Antibody side chains against a core-binding domain protein

The target is a core-binding (CB) domain-containing protein from Aphanomyces astaci: MAPATILQRQDTSLEDIIDSCLADSTKERYESGLRQIIKWIHVTGGTHLLKDDGTVDLRVFQYDNFVQFIVWVYQHTPVKVGTMSGYRAALRWYYKLEDVAMPVEYEI

The starting antibody Fv, numbered sequentially along its heavy (H:) and light (L:) chains, with target residues left unprefixed, is: VH: EVQLVQSGAEVKKPGSSVKVSCKASGYTFDYSVINWVRQAPGQGLEWMGEISLLFDKTFYAQKFQGRVTITADKSTSTAYMELSSLRSEDTAVYYCARRDLSIENPGVLNYWGQGTTVTVSS VL: DIQMTQSPSSLSASVGDRVTITCRISENRPYFTAWYQQKPGKAPKLLIYALDNLEDGVPSRFSGSGSGTDFTLTISSLQPEDFATYYCQHSRYKTRTFGQGTKLEIK

Predicted complex (target, then binder):
Amino acid sequence: MAPATILQRQDTSLEDIIDSCLADSTKERYESGLRQIIKWIHVTGGTHLLKDDGTVDLRVFQYDNFVQFIVWVYQHTPVKVGTMSGYRAALRWYYKLEDVAMPVEYEI
Amino acid sequence: EVQLVQSGAEVKKPGSSVKVSCKASGYTFDYSVINWVRQAPGQGLEWMGEISLLFDKTFYAQKFQGRVTITADKSTSTAYMELSSLRSEDTAVYYCARRDLSIENPGVLNYWGQGTTVTVSS
Amino acid sequence: DIQMTQSPSSLSASVGDRVTITCRISENRPYFTAWYQQKPGKAPKLLIYALDNLEDGVPSRFSGSGSGTDFTLTISSLQPEDFATYYCQHSRYKTRTFGQGTKLEIK
């Protein structure tokens, strides 16, 4: 019994553990990017872009809103809080999570 | 220096309308959220609504829905609040106020106009 | 929908006293808070934002705190110039709500 129990826990490879840690770190970066977008929404009064639970409503949030956010960050945030490519990656992850097709405008 | 300067006092008859202006200076108007708050004599503060200049979106307190209209003119950096079908209980000081533009301070009103007294009497 | 109760509605205290004013909201969801001071004939002045952050130029005897649905304003050693009415505010999404106010009178 003990050898089989120990063997079951050791079935997890080191590579699986490393991949899980990397995925968690990447997920935290994406969640941080989304939190910055949500803070911007509150500061600028764009709450129509949010669902009732306070998350971004991807059926209302459009590429023009993303551009507005990026412009605002570069104009009003002297401390660097992220890059356009980093924020785009966070939104791409969120589109996948919500099973919503990402608009083609993000690719330009 | 951030300033919000409001139009002067008004005396109105019941059933009429009033339009109060709020001219902003010393900051970027186009990213602002301008709020309107009133205070009847001896009473507390009452939020009426707000306009987001970036999104051109208005939000109204339910009590005022249908009677209040909040607008803005970006070319003059001026916000407006119009209240229609005035009653004596609309006698109050009307303030414009704006949010802090910092991400760390969402939802607070740190700049206030001097207030505009509106008196509704027959 | 959202209920907010500010207490007490009025308060008498002496110079040097510690004063506490409380707001309770009925909603157990994220929100933004603020405390304002208003003197007669003047516009409100922001004191505390985001629960416990002091606005620039506000004396350090003012502090904010809170947990869950309750948040408080404390004046550690009351001064004569603190005679005023105090309002709490919460903000969420499309709504802003002020407490009914606490009138602070000097004994």
């Amino acid at each position: 019994m003990a050898p089989a129990t120990i063997l079951q826990r050791q079935d997890t490879s080191l590579e699986d553990i490393i991949d899980s840690c990397l995925a968690d770190s990447t997920k935290e970066r994406y969640e941080s990017g989304l939190r910055q977008i949500i803070k911007w929404i509150h500061v600028t009064g764009g709450t129509h872009l949010l669902k009732d639970d306070g998350t971004v409503d991807l059926r209302v949030f459009q590429y023009d809103n993303f551009v507005q956010f990026i412009v605002w960050v570069y104009q009003h945030t002297p401390v660097k809080v992220g890059t356009m490519s980093g924020y785009r990656a966070a939104l791409r992850w969120y589109y996948k999570l919500e099973d919503v097709a990402m608009p083609v405008e993000y690719e330009i | 220096e951030v300033q919000l300067v409001q139009s002067g006092a008004e005396v109105k008859k019941p059933g009429s309308s009033v339009k109060v202006s709020c001219k902003a200076s010393g900051y970027t108007f186009d990213y602002s959220v301008i709020n309107w708050v009133r205070q009847a004599p001896g009473q507390g503060l009452e939020w009426m609504g707000e306009i987001s200049l970036l999104f051109d979106k208005t939000f109204y307190a339910q009590k005022f829905q249908g009677r209040v209209t909040i607008t803005a003119d970006k070319s003059t950096s001026t916000a407006y609040m119009e209240l229609s079908s005035l009653r004596s209980e609309d006698t109050a000081v009307y303030y414009c106020a704006r949010r802090d533009l910092s991400i760390e301070n969402p939802g607070v009103l740190n700049y206030w106009g001097q207030g505009t007294t509106v008196t509704v009497s027959s | 929908d959202i209920q907010m109760t500010q207490s007490p509605s009025s308060l008498s205290a002496s110079v040097g006293d510690r004063v506490t004013i409380t707001c309770r909201i009925s909603e157990n969801r994220p929100y933004f808070t603020a405390w304002y001071q208003q003197k007669p004939g003047k516009a409100p002045k922001l004191l505390i934002y985001a629960l416990d952050n002091l606005e620039d130029g506000v004396p350090s005897r003012f502090s904010g705190s809170g947990s869950g649905t309750d948040f408080t304003l404390t004046i550690s050693s009351l001064q004569p110039e603190d005679f005023a009415t105090y309002y709490c505010q919460h903000s969420r999404y499309k709504t802003r709500t002020f407490g009914q106010g606490t009138k602070l009178e000097i004994k």

All structures and binding outcomes here are computed predictions, and none is an experimental measurement.

What happens if we combine H:L54Y in CDR-H2, H:P106S in CDR-H3 and L:F32H in CDR-L1? Predicted binding is essentially unchanged. The leucine rests on T44, while the tyrosine also reaches W40 and W72 and hydrogen-bonds to the backbone of Q68. The serine sits closer against H42 than the proline did. However, the histidine gives up the phenylalanine's contact with H42, and H:Y31 loses its hydrogen bond to Q75. Gains and losses may cancel. The starting design remains the template, the best design so far, against which each mutant is judged.

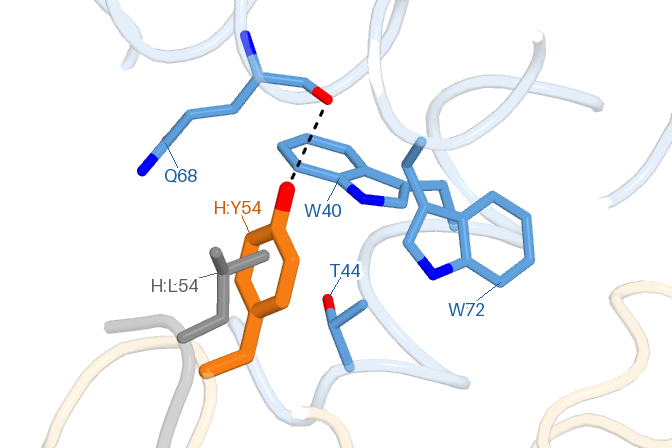
H:L54Y beside W40, T44, Q68 and W72, with the old side chain gray, the new one orange and target residues blue. Throughout, dashed lines are the polar contacts of just the one model drawn; some don't hold up in repeat predictions, and the text doesn't count them.

What does H:L101W do in CDR-H3? It is predicted to improve binding. The leucine only grazes V43 and W72, whereas the tryptophan lies against H76, suggesting that its broad ring spans a gap to this helix. The antibody also shifts: H:F59 meets T47, H:E104 meets K39 and H:R99 hydrogen-bonds to the V43 backbone, while H:I103 leaves K39 and W72 and L:Y93 loses its bond to the D52 backbone. This mutant becomes the template.

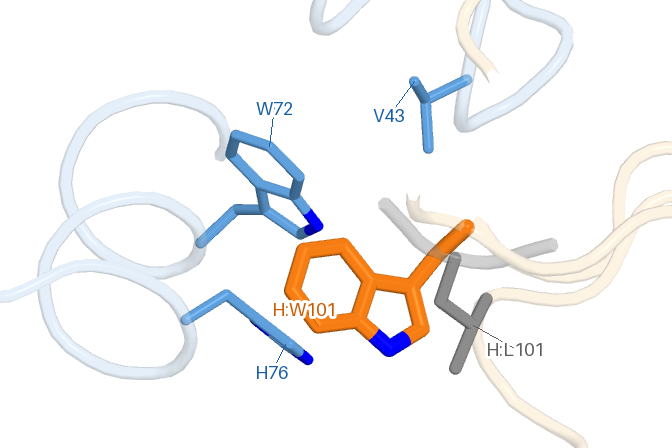
H:L101W with target residues V43, W72 and H76.

How about H:D30S in CDR-H1, with L:R92F and L:Y93K in CDR-L3? The mutant comes out behind in the prediction. H:30 has no lasting target contact either way, and the new phenylalanine only brushes D52. The tyrosine had covered H42, L50, D53 and G54; the lysine instead touches T47 and forms a salt bridge with D52. The pose moves and H:F59 leaves T47. A charge pair may be poor compensation for a ring's broad contact, though no replacement is isolated here.

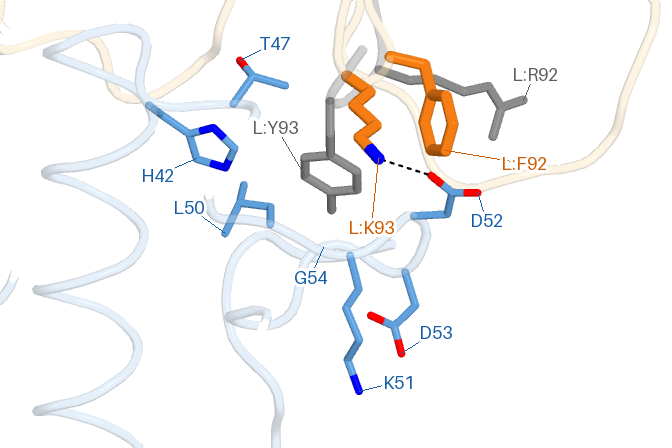
L:Y93K and L:R92F with H42, T47 and the target stretch from L50 to G54.

Suppose we make H:K57T in CDR-H2, H:R99N in CDR-H3 and L:Y93N: what follows? The prediction stays about level, and the template stands. Threonine keeps only a trace of the lysine's contact with H48. In a shifted pose, the asparagine at H:99 retains the arginine's hydrogen bond to the V43 backbone, though not the one to H42. The asparagine at L:93 trades the ring's packing for a bond to the K51 backbone. Polar side chains that find target backbone seem able to stand in for larger ones here.

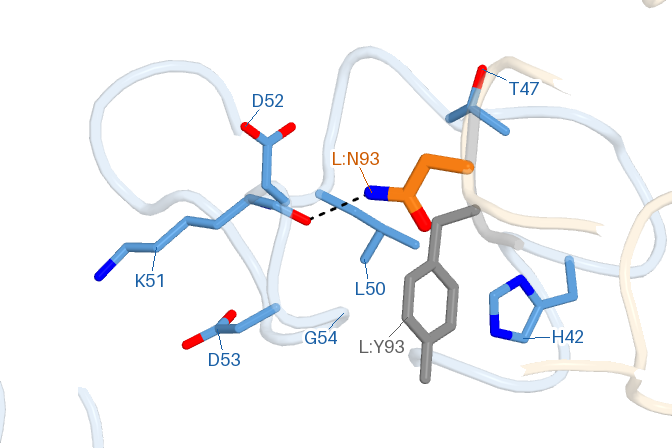
L:Y93N with H42, T47 and the target stretch from L50 to G54.

Where do H:L54A and H:F55P in CDR-H2, together with L:Y93F, take us? The modelled interface deteriorates sharply. No reliable pose emerges, so we can only consider what is removed. H:L54 lay against W40 and T44, and H:F55 nestled among W40, T44, G45, G46, H48 and L49. The light-chain replacement removes just a hydroxyl, so stripping two hydrophobic side chains from CDR-H2 is the likelier cause.

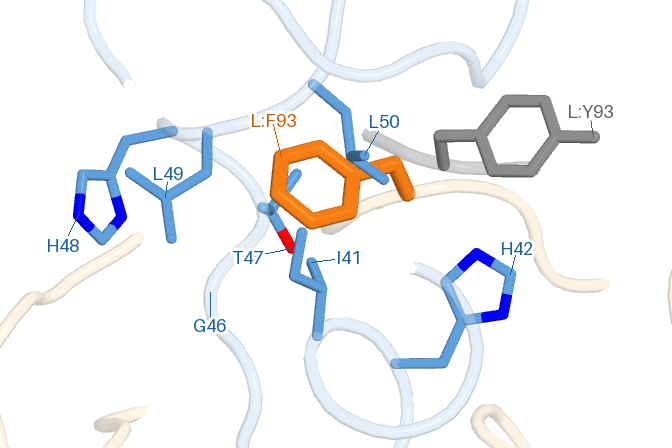
L:Y93F laid onto the template's pose, with I41, H42 and the target stretch from G46 to L50.

What does H:P106L do by itself? It is predicted to impair binding severely. Proline sits against H42, but leucine moves over to K39 as the pose shifts. H:I103 also meets K39, while H:E104 loses it; the contact of H:F59 with T47 and the bond from H:R99 to V43 go too. Since serine was tolerated here in an earlier combination, the trouble may be leucine's bulk more than the loss of proline's rigidity.

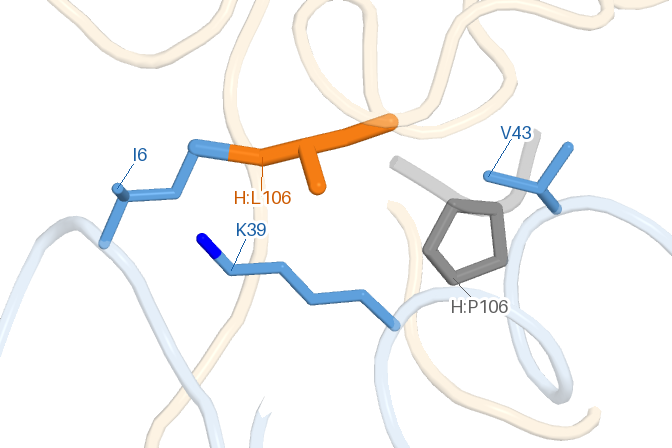
H:P106L with I6, K39 and V43, the old binder laid onto the new pose.

What should we expect from H:T28S in CDR-H1, with L:F32Y and L:R92F? The modelled interface improves. The serine just reaches H76, and the tyrosine touches H42 more lightly than the phenylalanine did. At L:92, an arginine without steady contacts gives way to a ring lying on D53 and G54, where glycine's lack of a side chain may allow a close approach. The pose adjusts: H:E104 gains a backbone hydrogen bond to H42, H:R99 loses its bond to V43, and L:Y93 moves from H42 and G54 toward T47 and K51. L:R92F also appeared in a mutant that fell behind, so the credit stays with the combination. All three replacements enter the template.

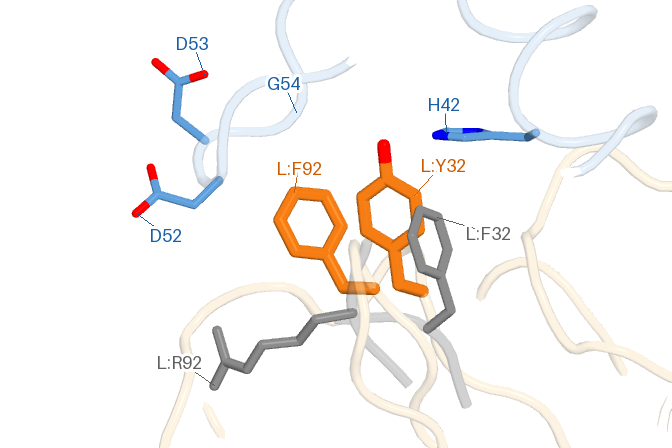
L:R92F and L:F32Y with H42, D52, D53 and G54.

How does H:S52N in CDR-H2 fare alongside H:K57T and L:Y93N? This mutant falls far behind in the prediction and has no dependable pose. In the template, H:S52 hydrogen-bonds to the T44 backbone and fits against G45, H:K57 touches H48, and L:Y93 covers T47, L50, K51 and D52. The latter two replacements were tolerated before, which casts suspicion on a larger residue in the serine's tight space. That earlier mutant had another template and also carried H:R99N, however, so the inference is tentative.

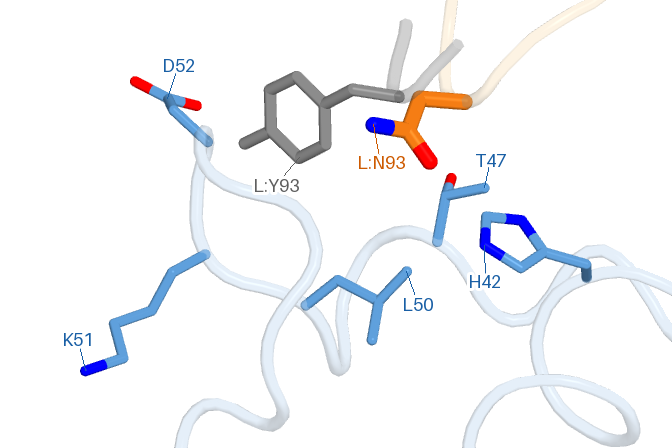
L:Y93N with H42, T47, L50, K51 and D52.

What about H:I103L, which moves a side-chain branch in CDR-H3? It is predicted to impair binding. Isoleucine only skims V43, while leucine presses against K39, W40 and W72. Yet H:E104 loses K39, H:W101 loses V43 and H:F59 loses T47. The leucine's added contact apparently comes at the expense of better-placed neighbors.

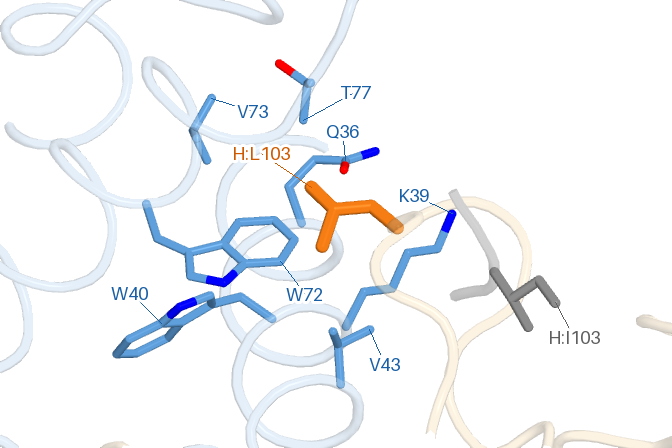
H:I103L with nearby target residues including K39, W40, V43 and W72, the old binder laid onto the new pose.

And how does H:P106L behave on the present template? Again the modelled interface deteriorates badly. The side chain exchanges H42 for K39, and H:I103 moves onto K39 and W72. H:E104 loses both K39 and its backbone bond to H42, and H:W101 leaves V43. The repetition supports the idea that leucine here disturbs the seating of the whole loop.

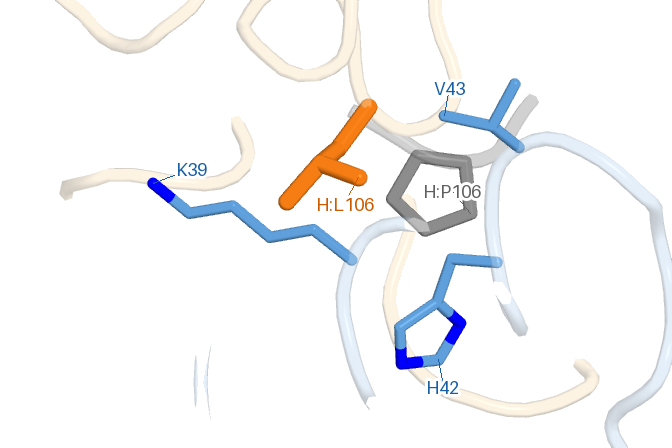
H:P106L with K39, H42 and V43, the old binder laid onto the new pose.

What is the effect of L:K94T in CDR-L3? Predicted binding hardly moves. Lysine leans on T47, and the shorter threonine scarcely reaches it. Neither that contact nor the positive charge seems to contribute much, and the template keeps its lysine.

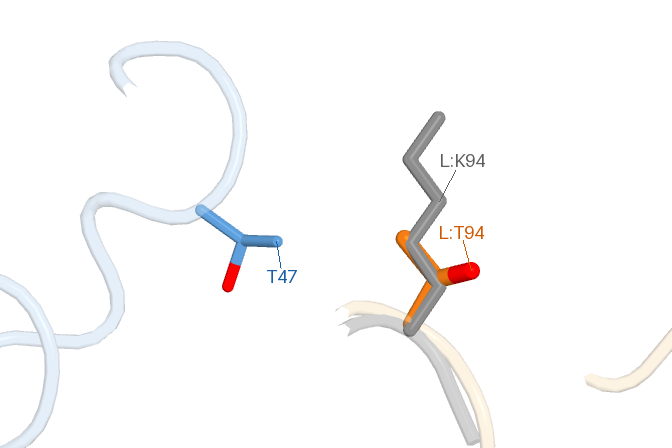
L:K94T with target residue T47.

And H:S32A, in CDR-H1? The mutant comes out level in the prediction. Neither serine nor alanine makes lasting contact with the target, so removing the hydroxyl seems to cost and gain nothing. The template is unchanged.

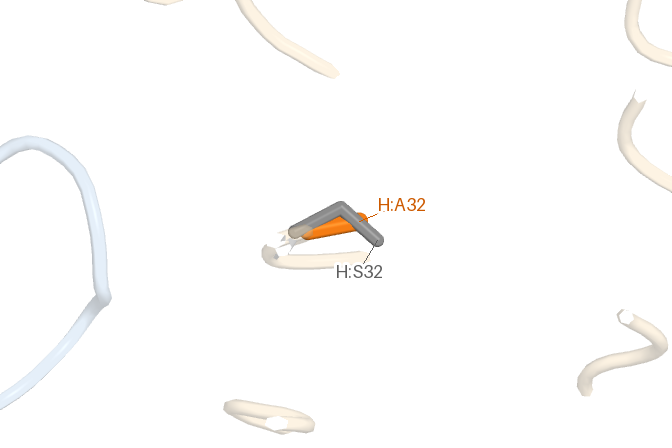
H:S32A, with no target residue close enough to be drawn.

What happens when H:I103L, H:P106L and L:K94T come together? The combination is predicted to impair binding. The leucine at H:103 spreads over K39, W40, V43 and W72, while the one at H:106 retains only glancing contacts and the threonine nearly lets go of T47. As with H:I103L alone, H:E104, H:W101 and H:F59 lose K39, V43 and T47, respectively. The setback is smaller than for H:P106L alone, so these effects do not simply add.

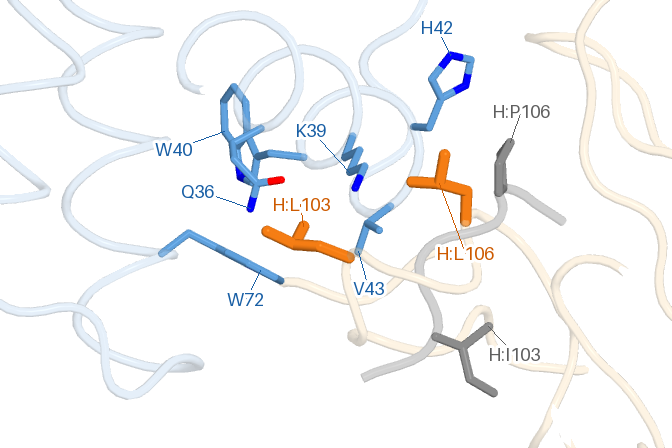
H:I103L and H:P106L with target residues including K39, W40, H42, V43 and W72, the old binder laid onto the new pose.

What if we make H:R99L? The mutant comes out far behind in the prediction. Arginine lies along V43 and hydrogen-bonds to the H42 backbone; leucine cannot make that bond and hardly touches either residue. H:I103 and H:P106 move onto K39, and the same supporting contacts of H:E104, H:W101 and H:F59 disappear. Asparagine kept a backbone bond and was tolerated in combination, so hydrogen bonding probably matters more here than charge.

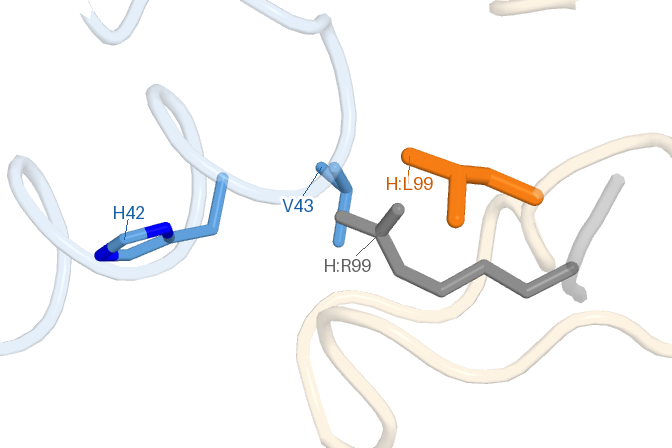
H:R99L with H42 and V43.

How do H:Y31F in CDR-H1, and H:L54P and H:F59R in CDR-H2, work together? They are predicted to impair binding greatly. The tyrosine's packing on W72 and H76 and its bond to Q75 dwindle to a faint touch on Q75. Proline keeps T44 but loses the leucine's contact with W40, and arginine largely abandons the phenylalanine's contact with T47. Packing thins at all three positions, and proline may also distort CDR-H2, so we cannot apportion the blame.

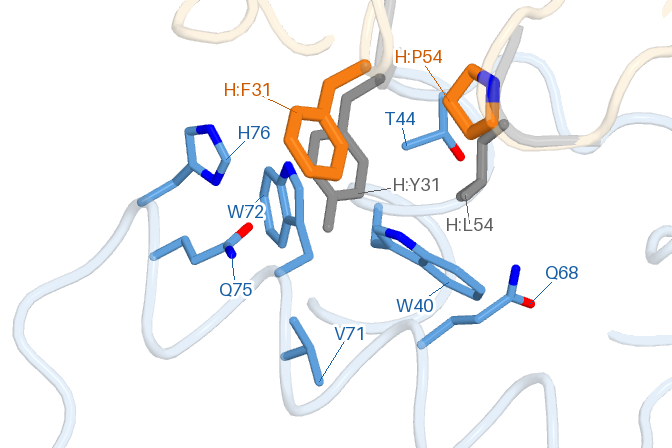
H:Y31F and H:L54P with target residues including W40, T44, W72, Q75 and H76.

What does H:F55V do on its own? The modelled interface deteriorates drastically, leaving no trustworthy pose. The phenylalanine fills the hollow formed by W40, T44, G45, G46, H48 and L49. Valine is hydrophobic too, but is probably too short to fill it. This single replacement shows that losing the ring could also account for the earlier result with H:F55P.

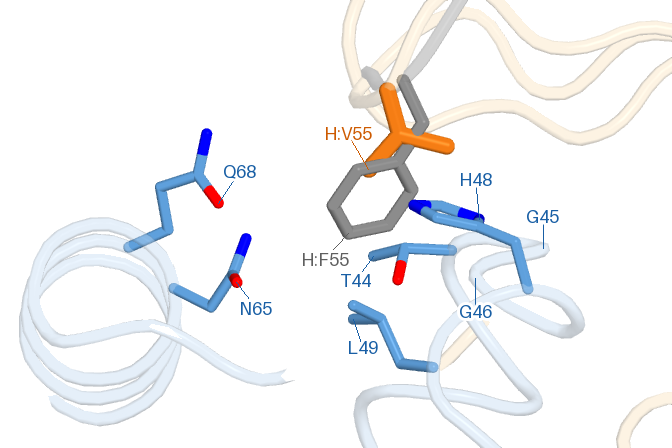
H:F55V laid onto the template's pose, with target residues including T44, G45, G46, H48 and L49.

What comes of H:S52Q, H:L54S and H:I103F? Predicted binding is much poorer, and the complex finds no convincing arrangement. Glutamine enlarges the serine that fitted against T44 and G45, serine replaces the leucine that covered W40 and T44, and phenylalanine adds bulk where isoleucine only skimmed V43. Each is a plausible cause, but their effects cannot be separated.

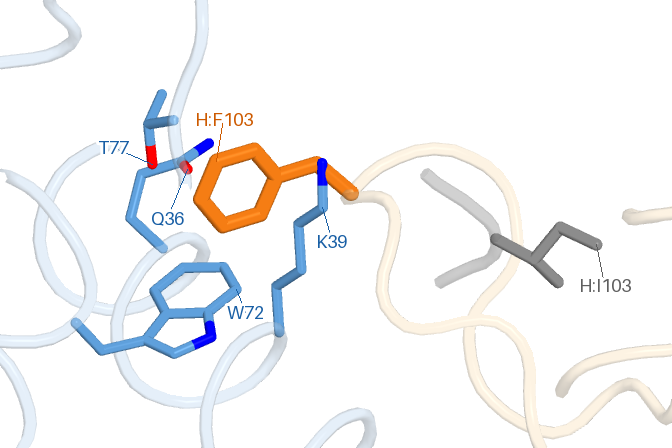
H:I103F laid onto the template's pose, with Q36, K39, W72 and T77.

And what about H:Y31L? The prediction shows little difference, so the template stays. Leucine keeps contact with H76 while giving up W72 and the hydrogen bond to Q75. That bond therefore looks dispensable, and losing it is unlikely by itself to explain the large setback of the mutant containing H:Y31F.

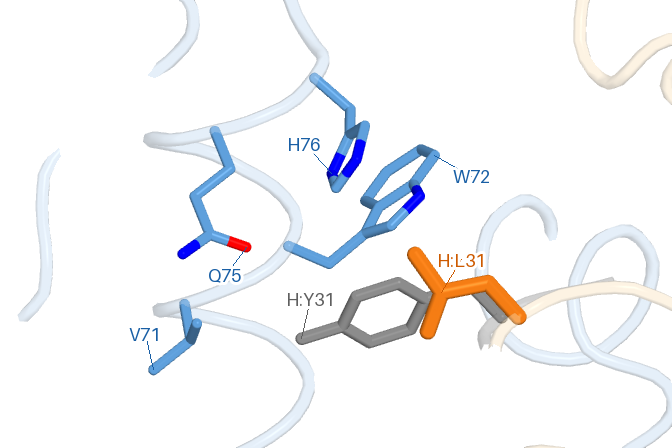
H:Y31L with V71, W72, Q75 and H76.

The best design carries H:T28S, H:L101W, L:F32Y and L:R92F. It comes out far ahead of the start in the prediction, with moderate confidence in its modelled interface. Its sequence is: VH: EVQLVQSGAEVKKPGSSVKVSCKASGYSFDYSVINWVRQAPGQGLEWMGEISLLFDKTFYAQKFQGRVTITADKSTSTAYMELSSLRSEDTAVYYCARRDWSIENPGVLNYWGQGTTVTVSS VL: DIQMTQSPSSLSASVGDRVTITCRISENRPYYTAWYQQKPGKAPKLLIYALDNLEDGVPSRFSGSGSGTDFTLTISSLQPEDFATYYCQHSFYKTRTFGQGTKLEIK

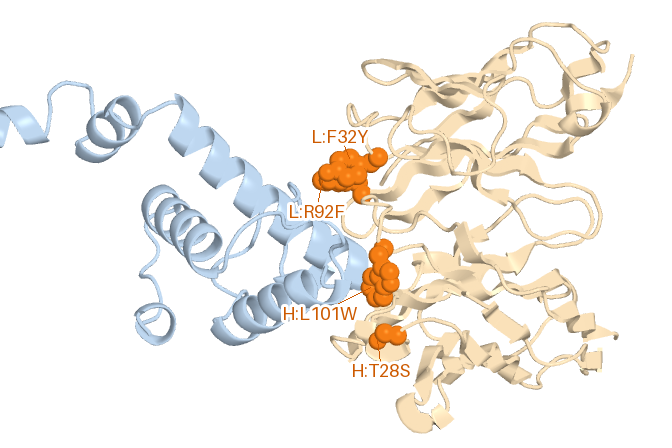
The whole final complex, with the target pale blue, the binder pale orange and side chains that differ from the start as orange spheres.

What, then, does this target want? The predictions favor an aromatic ring at H:55, in the hollow between W40 and L49, and tryptophan at H:101, spanning V43, W72 and H76. They favor a hydrogen-bond donor at H:99 for the backbone of H42 or V43. Evidence from combinations also suggests keeping a small serine at H:52, a sizeable leucine or tyrosine at H:54, and rings at L:92 and L:93 against the loop from L50 to G54. H:31, H:32 and L:94 tolerate some change.

The predictions argue against shrinking H:55, making H:99 purely hydrophobic, or placing leucine at H:103 or H:106. Those two leucines gain contact with K39 but consistently pull H:E104 away from it, and the best design pairs that glutamate and lysine in a salt bridge. New contacts are favored only when the rest of the loop stays well seated.